Design review of a minibinder against an Actinomadura nuclear transport factor 2 family protein

The binder covered a broad surface of beta strands on its target, a nuclear transport factor 2 family protein from Actinomadura, along with neighboring loops and a stretch near the end of the chain. Hydrophobic and aromatic side chains lay there among charged ones. The 63-residue binder had three helices and met this surface mainly with the second and third. All structures and changes in binding described here came from computation, not experiment.

Target sequence: MTTANKNLVQQALGELIGTGDVDAFGAFLRDDFVHHRPDATTSTKEEWLANVRAALVPLAGMQVEIEHVLADGDHVVMYSRRRLPDGGPEVAIVDILRVDGGLIAEAWEIIEPVARATANLSWWEPGEN

Starting binder sequence: SKVKELAKKLREELKELAKKAKDKEAAAIALRAFEVVTKNSKLTKKKVKILFRVLKKLIEESD

Modelled complex:
Amino acid sequence: MTTANKNLVQQALGELIGTGDVDAFGAFLRDDFVHHRPDATTSTKEEWLANVRAALVPLAGMQVEIEHVLADGDHVVMYSRRRLPDGGPEVAIVDILRVDGGLIAEAWEIIEPVARATANLSWWEPGEN
Amino acid sequence: SKVKELAKKLREELKELAKKAKDKEAAAIALRAFEVVTKNSKLTKKKVKILFRVLKKLIEESD
């Protein structure tokens, strides 16, 4: 179960990145799919796919390095690093996805530039001034 | 609310775990992900606990 859920999530990302075929990517999502934004708003499947289609233009050739894929029941977390081939800042991304009936039902995505993620660590160090 | 109190408590637990992580970047974004998801959403206690467990696994695997 958890292995199948992890494979589904990786296949969905691979389809999108490898082909750019947003309709094929959409086949991995439930019809009632919901995408949660960091500002607490949500997108339907149709709205999210439109956002994805628009994003693929400036992200053409994006390189993705998946560092961890982990599951707990129906939920998968994927930690990846992504960068554009022409340079620019590398980003760290955490995707949290709920799988239902063999399809992705719900997702959250948190994106941080790698430099900002590193800077946030300093508040955890004892004795830092 | 009780859900926000639970999220705050579990966030502190994730902070303590992140201090032990060898991959500080992964731990930092995992903690940030928990903060963002639980701060900006109306979630049930059940969902908060699920998100805690899956992000805790990310922090622990970064060790």

Each mutant was compared with the parent sequence, meaning the best design up to that point. Below, binder residues are given by position, and names such as Y79 belong to the target.

Mutant 1 combined I to R at position 29, L to Q at 51, K to Q at 57 and E to R at 61. The isoleucine, on helix 2, had nestled among Y79, A92, I93, V94, I110 and E112. On helix 3, the leucine had touched I96, the lysine D72 and the backbone of A71, and the glutamate L70. Computed binding went down sharply, and the parent sequence was kept. No reliable pose emerged. Putting a charge into the largely hydrophobic site around position 29 was a likely cause, though the other substitutions may have contributed.

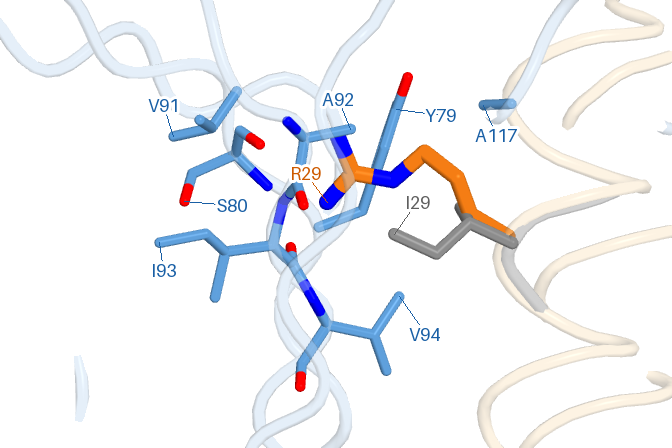
I to R at position 29, overlaid on the parent pose near Y79, A92, I93 and V94, with the old side chain gray, the new one orange and target residues blue. The close-ups each come from a single predicted structure, whose polar contacts are dashed; the discussion ignores those that don't recur across predictions.

Mutant 2 carried E to P at position 25, R to K at 32 and L to F at 58. The glutamate and arginine had formed salt bridges with R81 and E112, respectively, while the leucine had rested against H68, L70, V77 and Y79. The set was predicted to destabilize the complex severely and was dropped. The binder sat differently: the lysine still paired with E112, but the proline made no lasting contact and the phenylalanine lay against H75, I96 and W108. The ring may have fitted the leucine's site poorly.

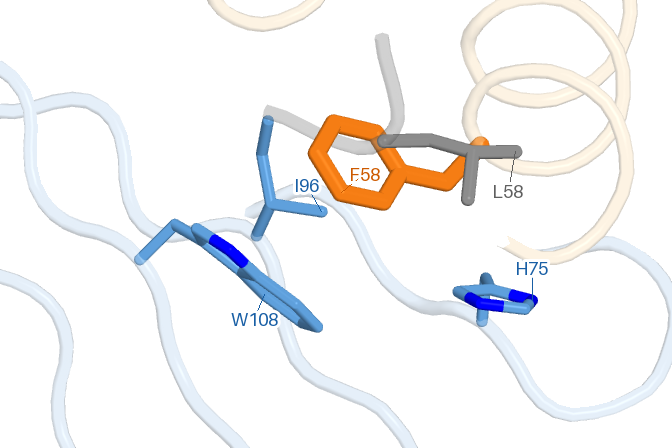
L to F at position 58 with H75, I96 and W108, the old binder overlaid on the new pose.

Mutant 3 had V to I at position 37, L to Y at 55, L to M at 58 and S to D at 62. The valine had contacted W108, the leucines I96 and the patch around L70, and the serine had grazed H68. Predicted affinity was far lower, so the parent sequence stood. Without a trustworthy pose, crowding by the larger residues at 37 and 55 remained only a guess.

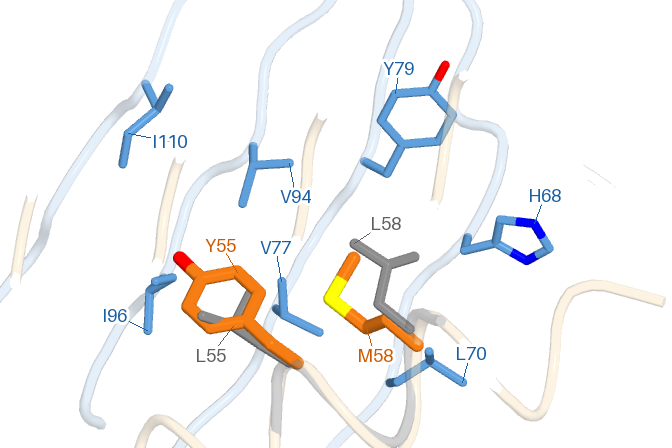
L to M at position 58 and L to Y at 55, overlaid on the parent pose near L70, V77, Y79 and I96.

Mutant 4 introduced K to P at position 24, K to V at 57 and L to F at 58. The first lysine had brushed L121, the second had hydrogen-bonded to the A71 backbone, and the leucine had covered the L70 patch. These substitutions were predicted to impair binding greatly and were discarded. The binder could not be placed with confidence. Valine cannot make the lysine's hydrogen bond, and another setback involving position 58 suggested that leucine suited that site.

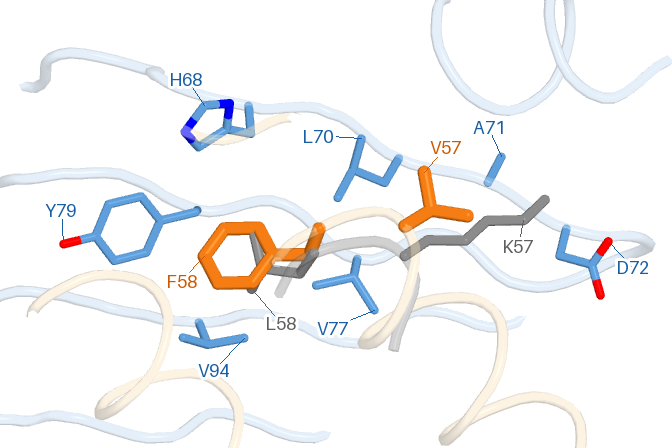
L to F at position 58 and K to V at 57, with H68, L70, A71, D72 and Y79.

Mutant 5 brought together A to Q at position 28, A to I at 33, I to V at 50 and S to F at 62. The first alanine had faced L121 and the second V94 and I110; the isoleucine had touched H75, and the serine had skimmed H68. The combination was expected to reduce affinity substantially and was not kept. Its pose was uncertain. Alanines let a helix lie close to a surface, so enlarging them may have pushed helix 2 away.

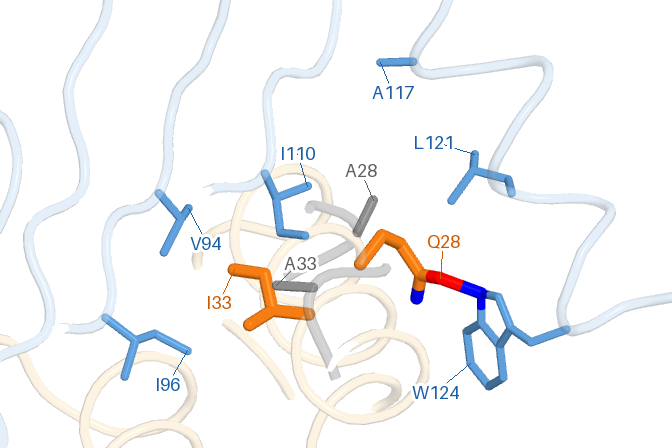
A to I at position 33 and A to Q at 28, with V94, I110 and L121.

Mutant 6 made the substitutions K to D at position 15, L to F at 31 and A to K at 33. The lysine, on helix 1, and the leucine had both leaned on W123, and the alanine on V94 and I110. Computed binding fell steeply, leaving the parent sequence in place. No dependable pose was found. As with isoleucine in mutant 5, there may have been too little room at position 33, and lysine also brought a charge to a nonpolar spot.

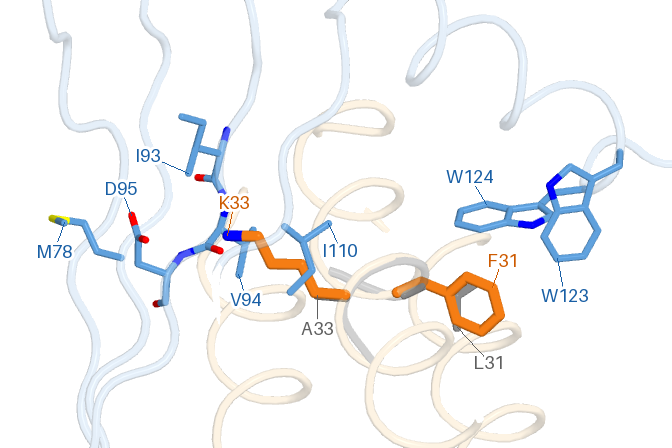
A to K at position 33 and L to F at 31, overlaid on the parent pose near V94, I110 and W123.

Mutant 7 joined L to V at position 31, R to M at 53 and E to W at 61. The old residues had contacted W123, D72 and L70, respectively, the arginine through a salt bridge. Predicted affinity was much lower, and the mutant was set aside. The valine lost hold of W123 and the methionine hardly reached D72, while the tryptophan lay against H68 and hydrogen-bonded to it. That gain apparently did not offset the lost packing and charge pairing.

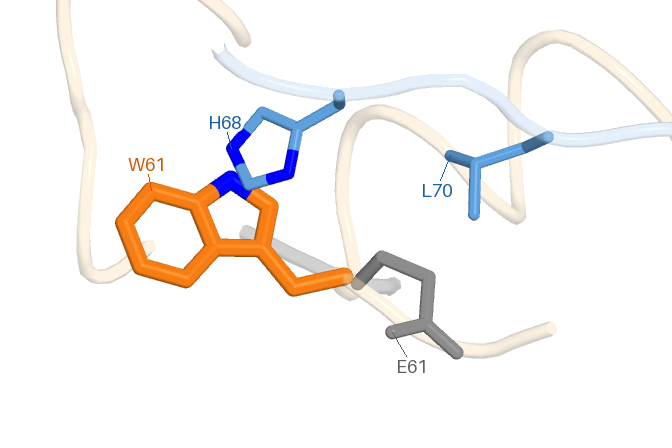
E to W at position 61, with H68 and L70.

Mutant 8 paired V to H at position 36 with L to I at 51. The valine had sat against P38 and I110, and the leucine against I96. The pair was predicted to stabilize the complex and became the parent sequence. Both new residues kept the same partners. On helix 3, position 54 gained A71 and V76, and position 57 reached L70 as position 61 left it. The helix may have settled more snugly, but the contacts did not reveal which substitution was responsible.

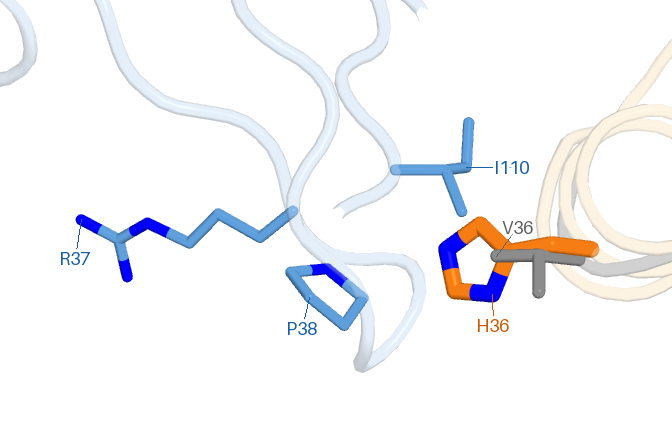
V to H at position 36, with R37, P38 and I110.

Mutant 9 comprised K to R at position 19, A to V at 26, V to A at 37 and V to L at 54. The lysine had had no regular partner, the alanine had touched Y79, valine 37 had met W108, and valine 54 had contacted A71, D72, V76 and V77. Computed binding went up, and all four were carried forward. Positions 26 and 37 kept their partners, the arginine remained free, and the leucine added L70 and H75. The binder's histidine 36 now hydrogen-bonded to the backbone of the target's H36, although lysine 47 lost its polar links to H75 and E106. Fuller packing at 54 and a closer approach allowed by alanine 37 were plausible reasons.

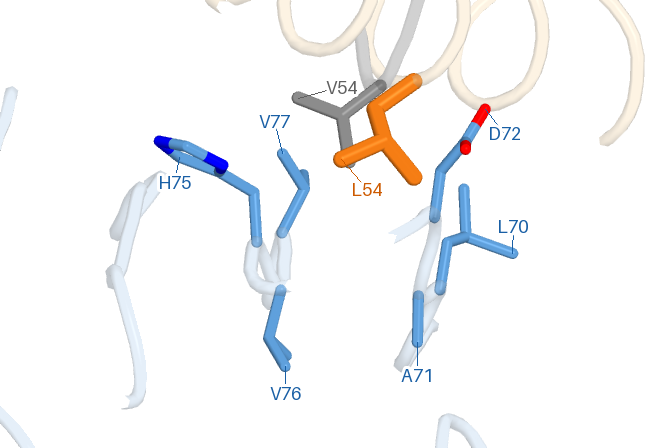
V to L at position 54, with L70, A71, D72, H75, V76 and V77.

Mutant 10 contained E to Q at position 25, S to I at 41, K to R at 47 and L to A at 54. The glutamate had lightly touched R81, V114 and A115, and the serine, in a loop, had hydrogen-bonded to W108. The lysine had lain on H75 near the like-charged R98, and the leucine had spanned the patch from L70 to V77. The changes were predicted to impair binding markedly and were abandoned. The glutamine reached V114 and A117 and the arginine behaved like the lysine, but the isoleucine left W108 and the alanine retained only V77. Those losses probably drove the decline.

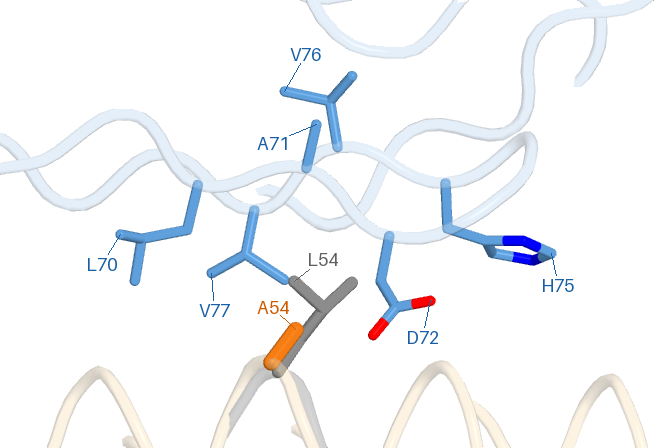
L to A at position 54, with L70, D72, H75 and V77.

Mutant 11 involved K to L at position 24, H to W at 36 and L to Y at 43. The lysine had made no persistent contact. The histidine had bonded to the backbone of the target's H36 and touched W108 and I110, and the loop leucine had also touched W108. The mutant was expected to reduce affinity considerably, and the parent sequence remained. The new leucine grazed T118 and L121, the tryptophan spread onto R37 and P38, and the tyrosine hydrogen-bonded to H75. However, the backbone bond disappeared, as did the bond from serine 41 to W108. Those bonds may have mattered more than the added bulk.

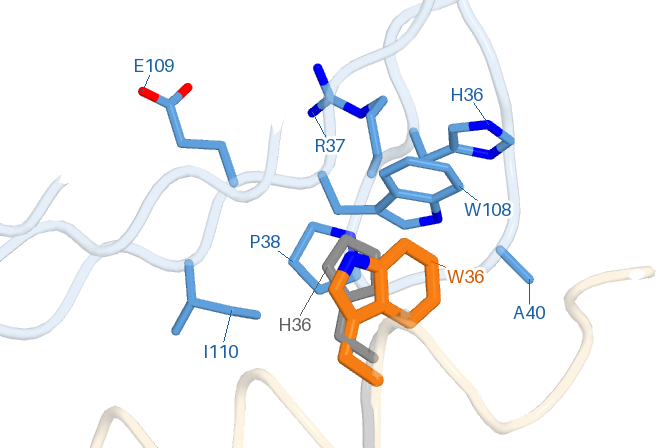
H to W at position 36, with the target's H36, R37, P38, W108 and I110.

Mutant 12 tested E to F at position 25, R to Y at 32 and K to L at 57. The glutamate had only skirted the target, the arginine had lain on I110 and paired with E112, and the lysine had touched L70. Computed binding dropped a long way, and nothing was retained. No convincing pose resulted. Tyrosine cannot form the salt bridge to E112, which offered one possible explanation.

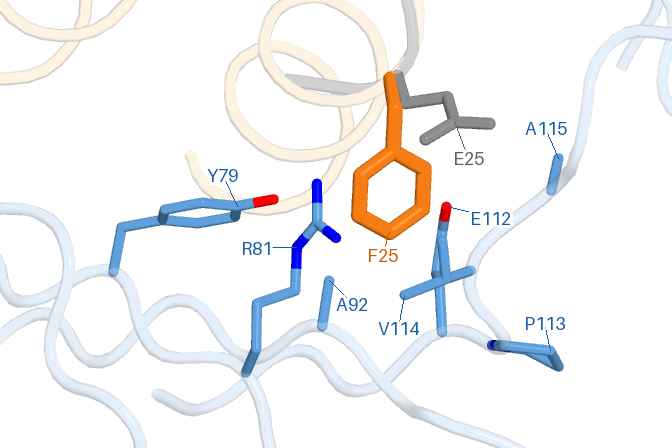
E to F at position 25, overlaid on the parent pose near Y79, R81, V114 and A115.

Mutant 13 coupled R to L at position 53 with L to M at 54. The arginine had formed a salt bridge with D72, beside the leucine's patch. Predicted affinity was lower, so the parent sequence was unchanged. The pose shifted: the new leucine had no stable partner, the methionine traded L70 and A71 for I96, and isoleucine 29 slipped off I93, V94 and I110. Together with mutant 7, this suggested that the D72 salt bridge helped position the binder.

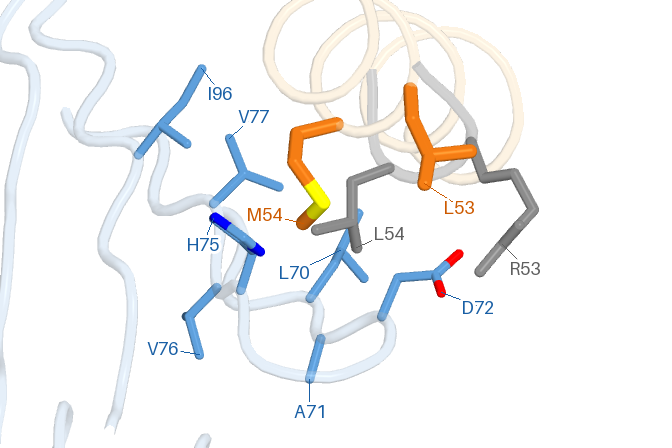
L to M at position 54 and R to L at 53, with L70, A71, D72, H75 and I96.

Mutant 14 consisted of A to V at position 37, L to R at 54, L to V at 55 and E to Q at 61. The alanine had touched W108, leucine 54 the patch from L70 to V77, and leucine 55 V77, while the glutamate had brushed H68 and L70. The set was predicted to destabilize the complex strongly and was rejected. The pose was unresolved. Even with D72 nearby, arginine was probably a poor match for a site that had held a hydrophobic side chain.

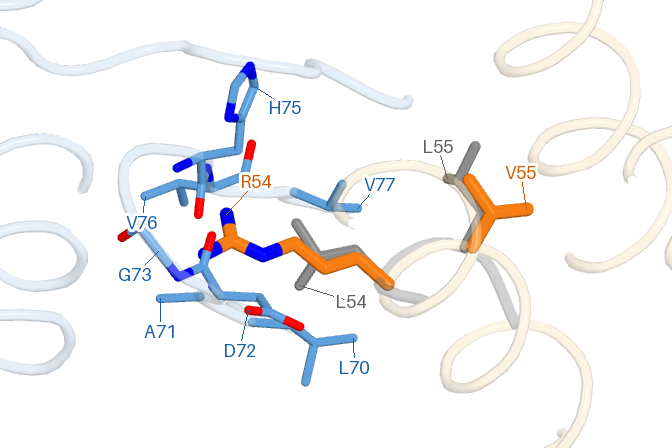
L to R at position 54 and L to V at 55, overlaid on the parent pose near L70, D72, H75 and V77.

Mutant 15 featured H to I at position 36, S to T at 41 and L to V at 54. The histidine had bonded to the backbone of the target's H36, the serine had bonded to W108, and the leucine had filled its broad patch. Computed binding went down, and the parent sequence stayed. The isoleucine touched P38 and I110 with no hydrogen bond, the threonine lost W108, and the valine reached only V77. This supported histidine at 36 and leucine at 54 without separating their effects.

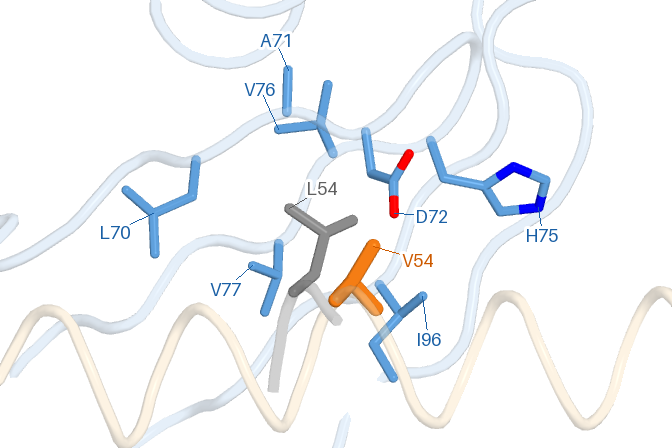
L to V at position 54, with L70, D72, H75 and V77.

Mutant 16 combined E to I at position 25, A to G at 27 and I to W at 51. The glutamate had hovered by R81, V114 and A115, the alanine had had no consistent contact, and the isoleucine had touched H75 and I96. The substitutions were expected to enhance affinity and were adopted. The new isoleucine met A117, the glycine stayed clear of the target, and the tryptophan lay against H75 and W108, hydrogen-bonding to H75. The backbone at position 40 bonded to W108, while serine 41 lost its bond and leucine 43 its contact there. Tryptophan's combination of a broad ring and a hydrogen-bond donor probably helped, as may the nonpolar contact at 25.

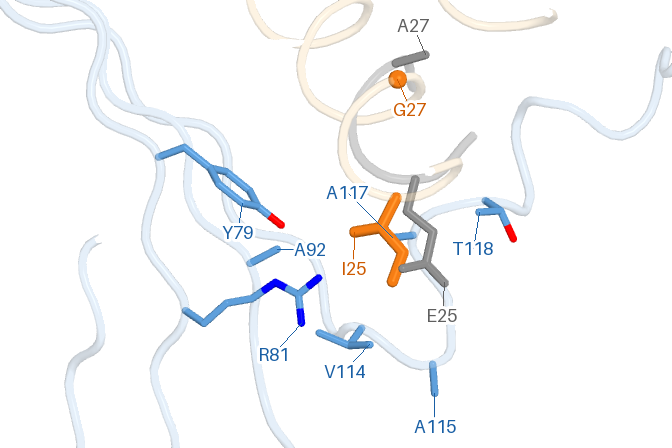
E to I at position 25 and A to G at 27, with R81, V114, A115 and A117.

Mutant 16 was the best design overall, with a confidently modelled interface and far higher predicted affinity than the starting binder. It accumulated the substitutions of mutants 8, 9 and 16, with tryptophan superseding isoleucine at position 51.

Final binder sequence: SKVKELAKKLREELKELARKAKDKIVGAIALRAFEHATKNSKLTKKKVKIWFRLLKKLIEESD

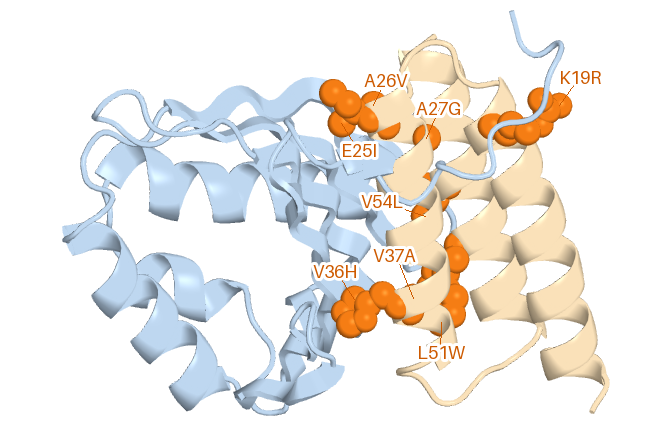
The final complex, with the target pale blue, the binder pale orange and side chains that differ from the start as orange spheres.

No substitution was tested alone, so the preferences at each position were inferences. On helix 2, the predictions favored isoleucine at 29 against Y79, V94 and I110, arginine at 32 paired with E112, and histidine at 36 bonded to the target's backbone at H36 and R37. They also favored small alanines at 33 and 37, facing V94 and W108. On helix 3, they favored tryptophan at 51 against H75 and W108, arginine at 53 paired with D72, and leucines at 54 and 58 over the surface around L70. They weighed against charges at 29, 33 or 54, extra bulk at 33 or 37, replacing either of those leucines, and giving up the salt bridges or the histidine's backbone bonds for hydrophobic side chains.